# Substitutions at the interface of a minibinder with UxuB

The target is the bacterial putative oxidoreductase UxuB.

Target sequence: MAGLVIPSKVFAKRWISEGIKGSMINMTSMTSYKPLSDTWAYDAAKAGVLNLTQALAKEFAPYGIRVNAIAPGFFVGNQNRALLIDEKTGDLTPRGRAIIARTPFGRFGEYEELWGTALYLASSKASGFVTGVSIPIDGGFLIDNI

Starting binder sequence: MIKLIKYNFEKAKKYLEERKDKSEEALELLDMVDSLQKYLKKHNLSKYVDYFYLLKDDGEFVFSIKFKSYDFPFPDDDDD

Structure prediction before any mutation:
Amino acid sequence: MAGLVIPSKVFAKRWISEGIKGSMINMTSMTSYKPLSDTWAYDAAKAGVLNLTQALAKEFAPYGIRVNAIAPGFFVGNQNRALLIDEKTGDLTPRGRAIIARTPFGRFGEYEELWGTALYLASSKASGFVTGVSIPIDGGFLIDNI
Amino acid sequence: MIKLIKYNFEKAKKYLEERKDKSEEALELLDMVDSLQKYLKKHNLSKYVDYFYLLKDDGEFVFSIKFKSYDFPFPDDDDD
């Protein structure tokens, strides 16, 4: 987790010296809330990002610097499309079907759907009292696992 | 080793492109970074991002976005 803490402290120090009350947004994943894969190192790293988001938010709060996270669910884009959708038939792959079956909205996210939340977290007019939280953008994936 | 990729979307995408065949995370991050770049350009928001960084050294990607300006509104009421 040095890859998150060290850069965050470097930029916070610079921002403090420049009088900038900025917003830091860390990208997490569904594994921040529960394990989803057998790659334990990846799952541990993403859970660590969530916990460190809270720790950094606490440390930087006296300086008016906010630290939050976005936890994306399952999205489809140009690079990962073939993993989720069969190119020849247009049907879901086995992986795509498993994801959709557990996503109440019944669809993948589009990556552009992340950035409205990023702007919300960036804007002190909108979220000035919000720090140390993670916002899932997952079409309900997290609530289906109960 | 920490490799900070500051303000340079093309450098970040090239870095991820070189690694996508060996890392599903890199593949997904490539889509995400490209989407962010397009979103910021479409809405003229690039000026509010101080930097983002993408770090990979020994098996971990960290993607974080640092906004230095915060007074920009959500989509304002000047639309037609």
């Amino acid at each position: 987790m040095a890859g998150l803490v060290i850069p965050s402290k470097v930029f916070a120090k610079r921002w403090i010296s420049e009088g900038i009350k900025g917003s830091m947004i860390n990208m997490t994943s569904m594994t921040s809330y529960k394990p989803l894969s057998d790659t334990w190192a990846y799952d541990a790293a993403k859970a660590g990002v969530l916990n460190l988001t809270q720790a950094l938010a606490k440390e930087f709060a006296p300086y008016g610097i906010r630290v939050n996270a976005i936890a994306p669910g399952f999205f489809v884009g140009n690079q990962n499309r073939a993993l989720l959708i069969d190119e020849k038939t247009g049907d879901l792959t086995p992986r795509g079907r498993a994801i959709i079956a557990r996503t109440p909205f019944g669809r993948f996210g589009e990556y552009e759907e992340l950035w409205g939340t990023a702007l919300y977290l960036a804007s002190s007019k909108a979220s000035g009292f919000v720090t140390g939280v993670s916002i899932p953008i997952d079409g309900g994936f997290l609530i289906d696992n109960i | 080793m920490i490799k900070l990729i500051k303000y340079n979307f093309e450098k970040a995408k090239k870095y991820l492109e070189e690694r996508k065949d060996k890392s599903e995370e890199a593949l997904e991050l490539l889509d995400m970074v490209d989407s962010l770049q397009k979103y910021l350009k479409k809405h003229n928001l690039s000026k509010y991002v101080d930097y983002f960084y993408l770090l990979k050294d020994d098996g971990e990607f960290v993607f974080s976005i640092k906004f230095k300006s915060y007074d920009f509104p959500f989509p304002d009421d000047d639309d037609d």

All structures and binding changes described here are computed predictions, not measurements.

## Helix 2 and the neighbouring strands

Substituting L27F, Y39V and S69D in the starting binder produces looser predicted binding. In helix 2, F27 adds target L83 to its contacts, while V39 no longer reaches target L119. In a loop, D69 gains hydrogen bonds to target S124. The loss of the tyrosine ring may outweigh these gains. The starting design remains the template, the best design so far, from which the next candidate is made.

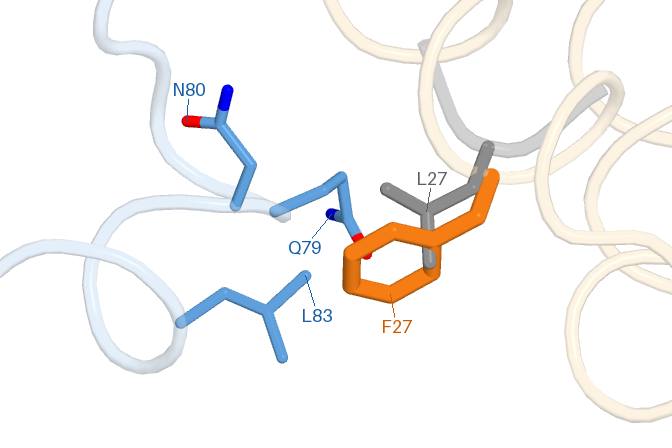
L27F beside target Q79, N80 and L83, with the old side chain in gray, the new one in orange and target residues in blue. Only one of the repeated predictions is pictured each time, with dashes for its possible hydrogen bonds; a bond that most other predictions lack is treated as absent in the text.

Against the target, the S35F, Y39H and F67Y candidate is predicted to perform far worse than the template. F35 cannot make the serine's hydrogen bonds to target W115 and the E112 backbone, and H39 retains only W115. In strand 3, Y67 loses both backbone pairing with target S23 and packing against I25 and A122, perhaps because its hydroxyl fits that nonpolar site poorly.

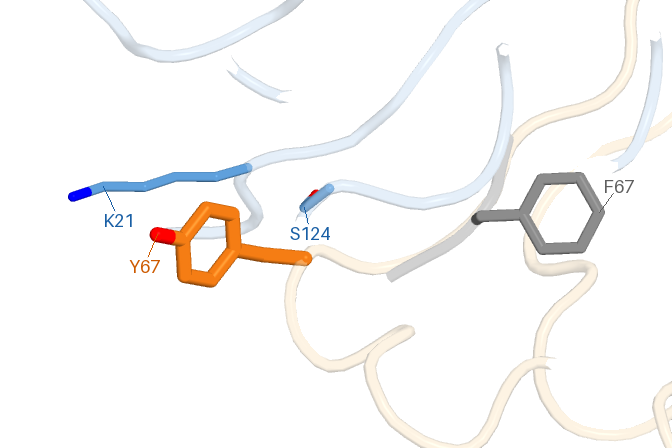
F67Y near target K21 and S124, with the old binder laid onto the new pose.

Consider Y39T, D50L and Y53K, which together greatly harm predicted binding. In the template, Y39 covers target E112, W115 and L119, D50 forms a salt bridge with target R14, and Y53 rests on target P7. The candidate cannot be placed reliably on the target, so its contacts offer no explanation.

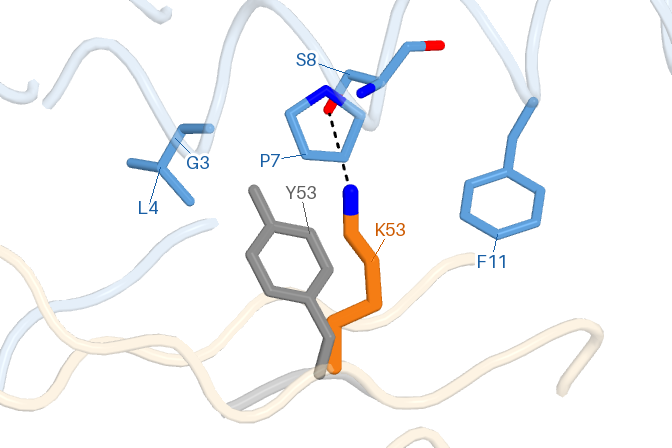
Y53K with target G3, L4, P7, S8 and F11.

With D31F, E60F and F67L, the binder is expected to bind less readily. The template's D31 hydrogen bonds to the target backbone at N78, Q79 and N80, the start of a helix, where a negative charge is generally favorable. Phenylalanine cannot do this. L67 also loses target I25, and new packing of F60 against target M1, Y42 and A45 apparently fails to compensate.

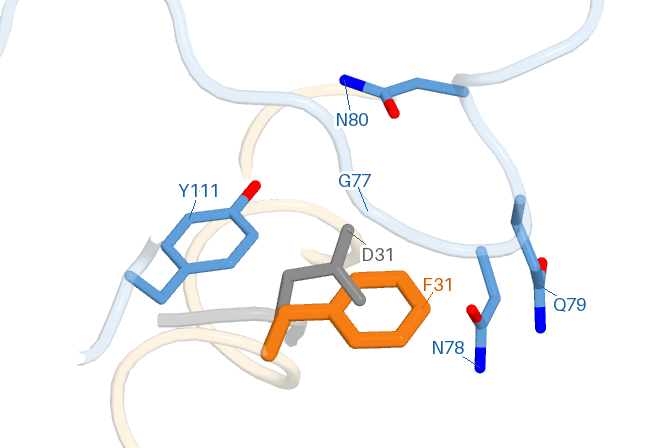
D31F beside target G77 to N80 and Y111.

Following D50K, Y53M and F74Y, predicted affinity is about the same, and the template is retained. In strand 2, K50 gives up the bonds to target R14 and W15, while M53 trades a hydrogen bond to the target L4 backbone for contact with F11. Y74 keeps target A126 but loses Y120. Either the lost contacts matter little or the new nonpolar packing offsets them.

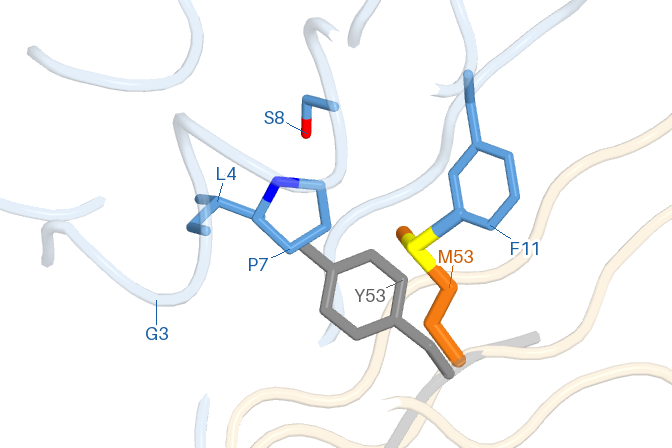
Y53M near target L4, P7 and F11.

Introducing S35I, V62H and F74V produces much looser predicted binding than the template's. I35 touches target Y111 but loses the hydrogen bonds to E112 and W115, as F35 did, suggesting that this site suits a small polar residue. H62 moves from target L4 to M1 and V74 makes no lasting contact, so the cause may be shared.

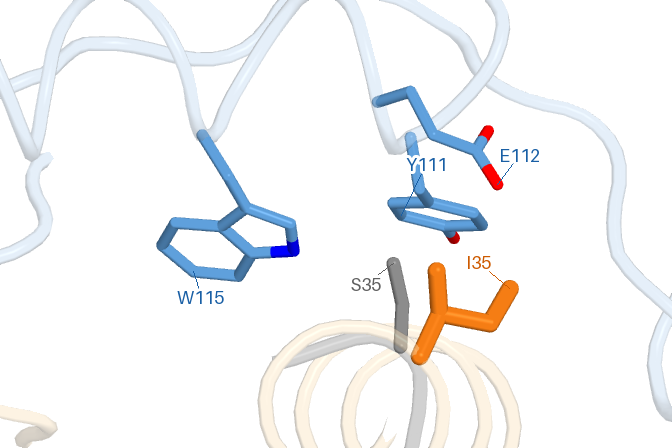
S35I beside target Y111, E112 and W115.

## Strand 3 and the target's aromatic side chains

The L36F, K66M and F74A candidate is predicted to perform better and becomes the template. F36 lies against target W115, and M66 against target W15 and M24, as their predecessors did. An aromatic ring and an uncharged chain plausibly match these hydrophobic partners better, although their contributions cannot be separated. A74 gives up target Y120 and A126, so that loop contact appears dispensable.

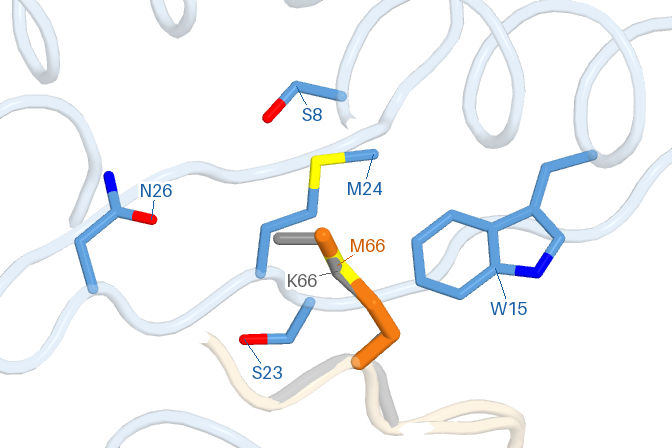
K66M among target S8, W15, S23, M24 and N26.

Next come F36Y, D57M and K68H, which sharply weaken predicted binding. Y36 still meets target W115, H68 still meets target I20, and M57 picks up target M1. Elsewhere, binder E28 loses target T31 and binder F67 loses target L119. Burying a hydroxyl at position 36 could be costly, but these modest changes do not clearly explain so large a drop.

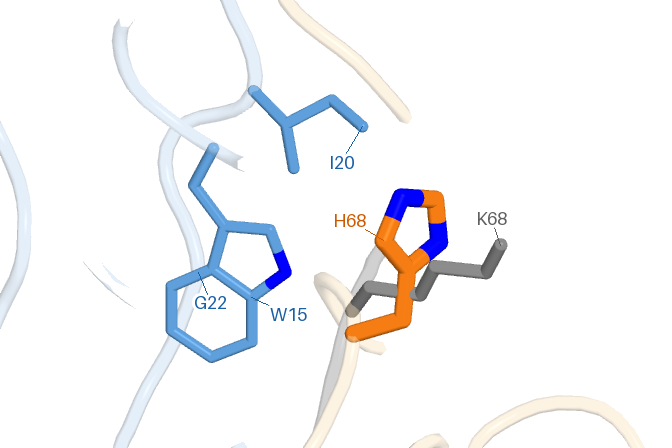
K68H near target W15, I20 and G22.

Carrying Y53L, V62M and F63L, the binder is expected to bind more readily, and all three substitutions enter the template. L53 leaves target L4 and P7 for F11, while M62 leaves target L4 for T28 and L52. L63 preserves the backbone pairing with target M27. Binder I2 now also reaches target P7 and L52, and binder Y7 reaches target F11, so the gain may come from a broader hydrophobic patch.

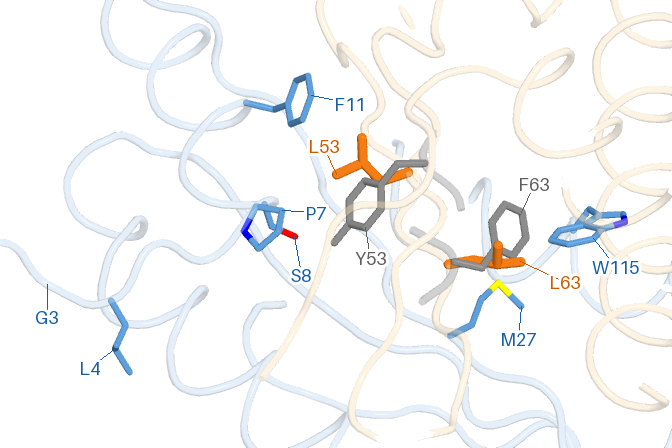
F63L and Y53L with target residues including P7, F11, M27 and W115.

## Strand 1 and the edges of the interface

Relative to this template, predicted affinity decreases following E28S, D50L and S69A. S28 stays against target T31 and adds a hydrogen bond to N80. L50 loses its hydrogen bond to target W15, and A69 exchanges target K21 for S23 and S124. In strand 1, binder I2 and L4 both leave target P7, which may matter more than the local exchanges.

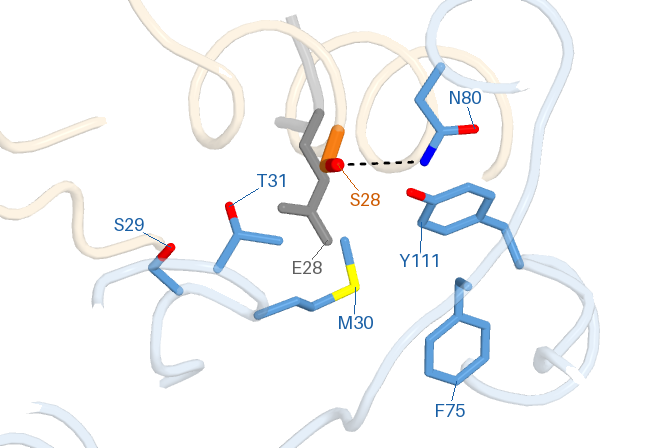
E28S near target T31, N80 and Y111.

The combination of I2R, L30F and Y39P produces much looser modelled binding, and the pose shifts. R2 leaves target P7 and L52 for V5, F30 loses target Q79, and P39 keeps none of the tyrosine's contacts. A charge in a nonpolar patch and a proline that disrupts helix 2 are both plausible causes.

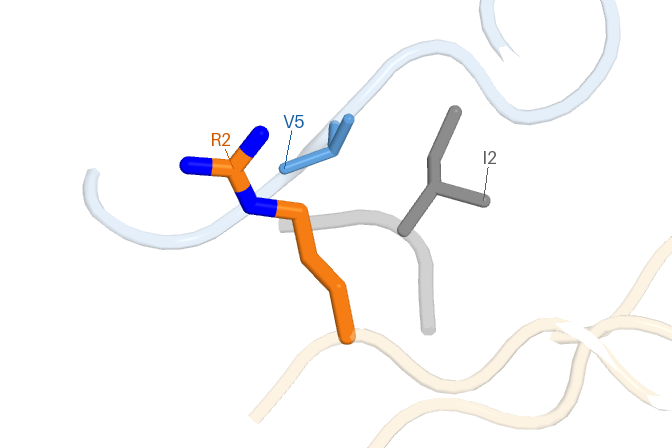
I2R near target V5, with the old binder laid onto the new pose.

The K20Q, E25D and L53E candidate is predicted to perform far worse than the template. Q20 loses the hydrogen bond to target Q79, while position 25 only grazes the target in either form. E53 moves from target F11 to P7, and binder I2 and Y7 lose their nearby packing. A carboxylate probably suits this hydrophobic patch poorly.

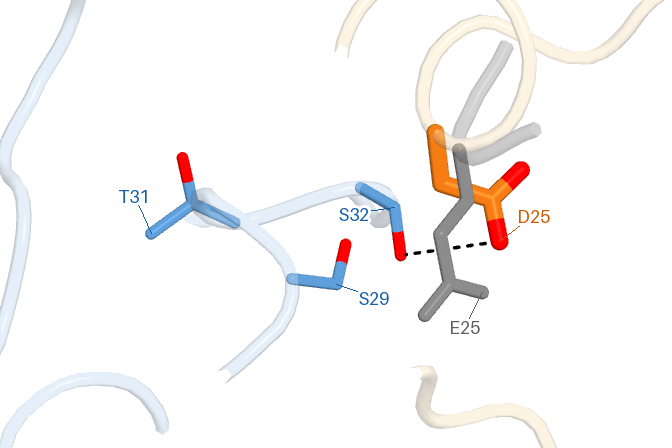
E25D beside target S29, T31 and S32.

Consider next E24L, D50F and I65Y, which harm predicted binding. L24 cannot form the salt bridge with target R95, and F50 loses target W15. Y65 keeps its backbone pairing with target I25 and adds packing against M27 and W115. That gain seems insufficient to offset the lost polar bonds and reduced contact along strand 1.

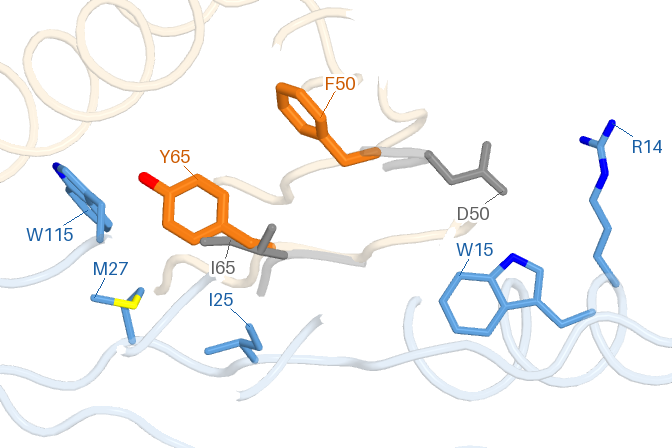
I65Y and D50F with target R14, W15, I25, M27 and W115.

## Helix 2 against the target's Q79 and Y111 regions

With L29A, D31N and L53V, the binder is expected to bind much less readily. N31 resembles aspartate in shape but lacks its charge, and it keeps the backbone hydrogen bond to target Q79 while losing those to N78 and N80. The shorter A29 and V53 hardly reach target S29 and F11, respectively. Lost charge and lost packing may both contribute.

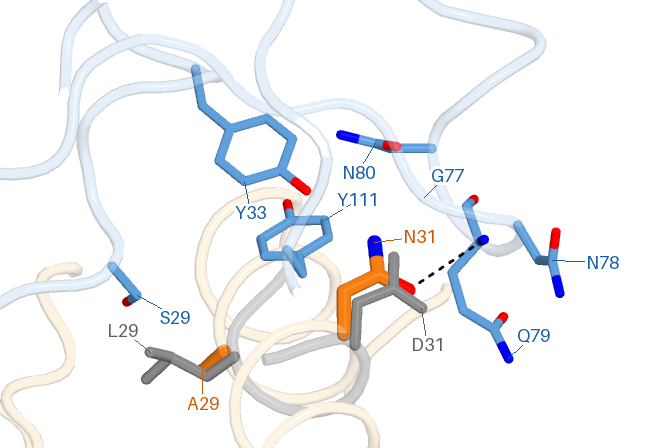
D31N and L29A near target S29, G77 to N80 and Y111.

Predicted affinity falls steeply from the template's following Y7I, E25D and Y39R. I7 loses target F11, and D25 remains peripheral. R39 forms a salt bridge with target E112 and keeps W115, but loses L119. As with valine and histidine, this suggests that partial coverage of the target helix is a poor replacement for tyrosine, even with a matching charge.

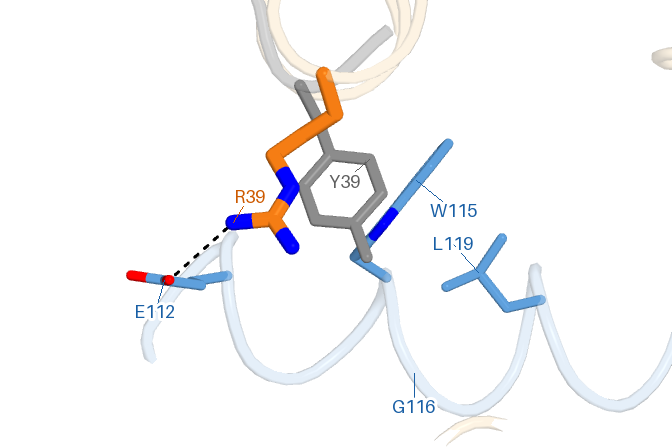
Y39R beside target E112, W115, G116 and L119.

Substituting L29F, D31E and L55A produces much looser predicted binding. F29 adds target T28, but E31, which carries aspartate's charge on a longer chain, loses the hydrogen bond to the target N80 backbone. A55 gives up target P7, and binder I2 and L4 lose contacts in the same patch. Weaker hydrophobic packing may therefore compound the change at position 31.

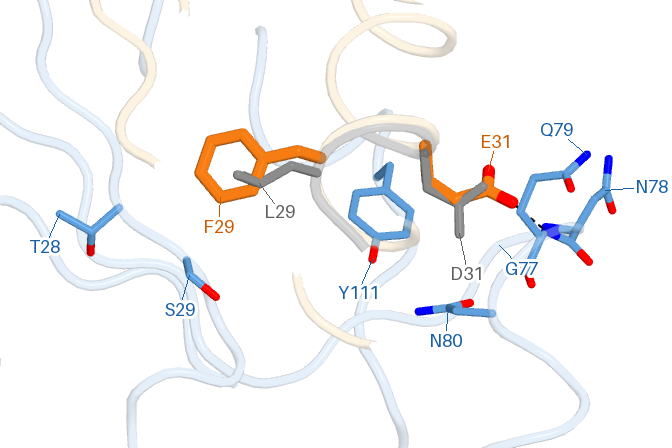
D31E and L29F with target T28, S29, G77 to N80 and Y111.

The E24P, E28T and Y51A candidate is predicted to perform worse than the template. P24 loses target L83 and the salt bridge with R95, and T28 loses the hydrogen bond to target Y111. In strand 2, A51 keeps target F11 but no longer bonds to R14. Each substitution removes a polar interaction, so any of them could contribute.

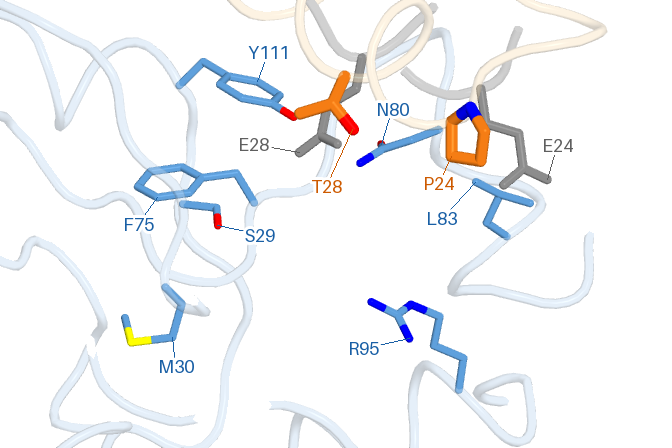
E28T and E24P near target N80, L83, R95 and Y111.

Take Y7W, E24D and E60A, which together weaken predicted binding. D24 preserves the salt bridge with target R95 but falls short of L83, and A60 picks up target Y42. Despite its larger ring, W7 loses target F11, while binder I2 and L4 leave target P7. Fit thus appears to matter even when charge or aromatic character is conserved.

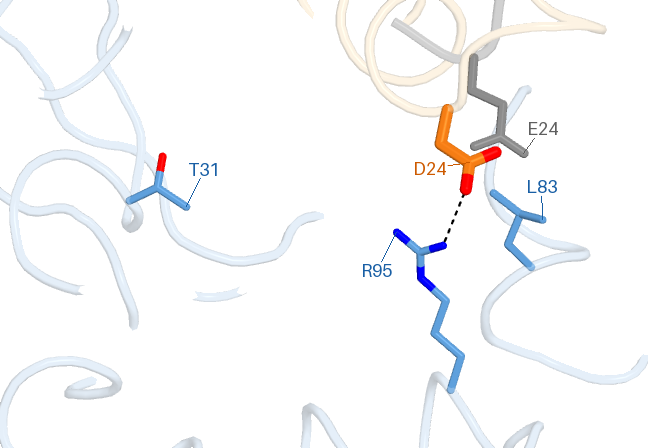
E24D with target T31, L83 and R95.

Bearing L27V, D31E and L63M, the binder is expected to bind less readily than the template. Here E31 keeps the hydrogen bonds to the target backbone from N78 to N80, and M63 stays paired with target M27. The decline may instead reflect packing: V27 withdraws from target Q79 and N80, binder L30 loses Q79, and binder I2 loses target P7 and L52.

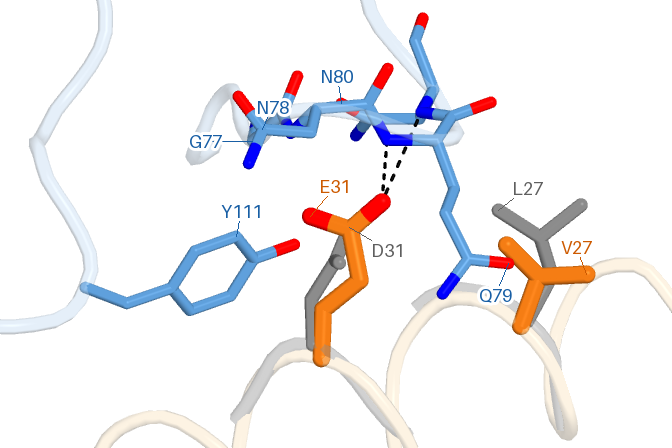
D31E and L27V beside target G77 to N80 and Y111.

## The interface as a whole

The best design carries L36F, Y53L, V62M, F63L, K66M and F74A. It is predicted to bind far better than the starting design, and its interface is modelled with confidence.

Final binder sequence: MIKLIKYNFEKAKKYLEERKDKSEEALELLDMVDSFQKYLKKHNLSKYVDYFLLLKDDGEFMLSIMFKSYDFPAPDDDDD

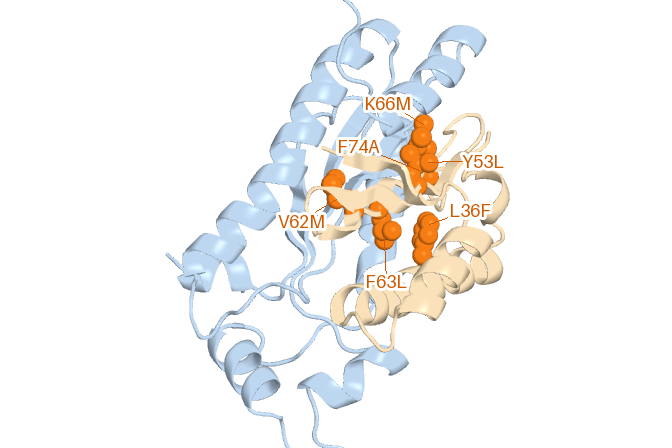
The final complex, with the target in pale blue, the binder in pale orange and the side chains that differ from the start as orange spheres.

Because substitutions come in groups, preferences at single positions are inferences. The predictions favor a binder whose strand 3 pairs through the backbone of positions 63, 65 and 67 with target M27, I25 and S23, with phenylalanine at 67. Around this strand they favor hydrophobic side chains with enough reach: methionine at 62 and 66, and leucine at 53 and 55. The leucines join binder I2, L4 and Y7 in covering target P7 and F11.

Along helix 2, the predictions favor aspartate at 31 for the target backbone from N78 to N80, and serine at 35, phenylalanine at 36 and tyrosine at 39 around target W115. Glutamates at 24 and 28 supply polar bonds to target R95 and Y111. The changes to avoid are charge at 2 or 53, shorter side chains at 53 or 55, bulky nonpolar residues at 35, and replacement of binder D31 or Y39. New contacts at the edge of the interface do not appear to make up for losses at these positions.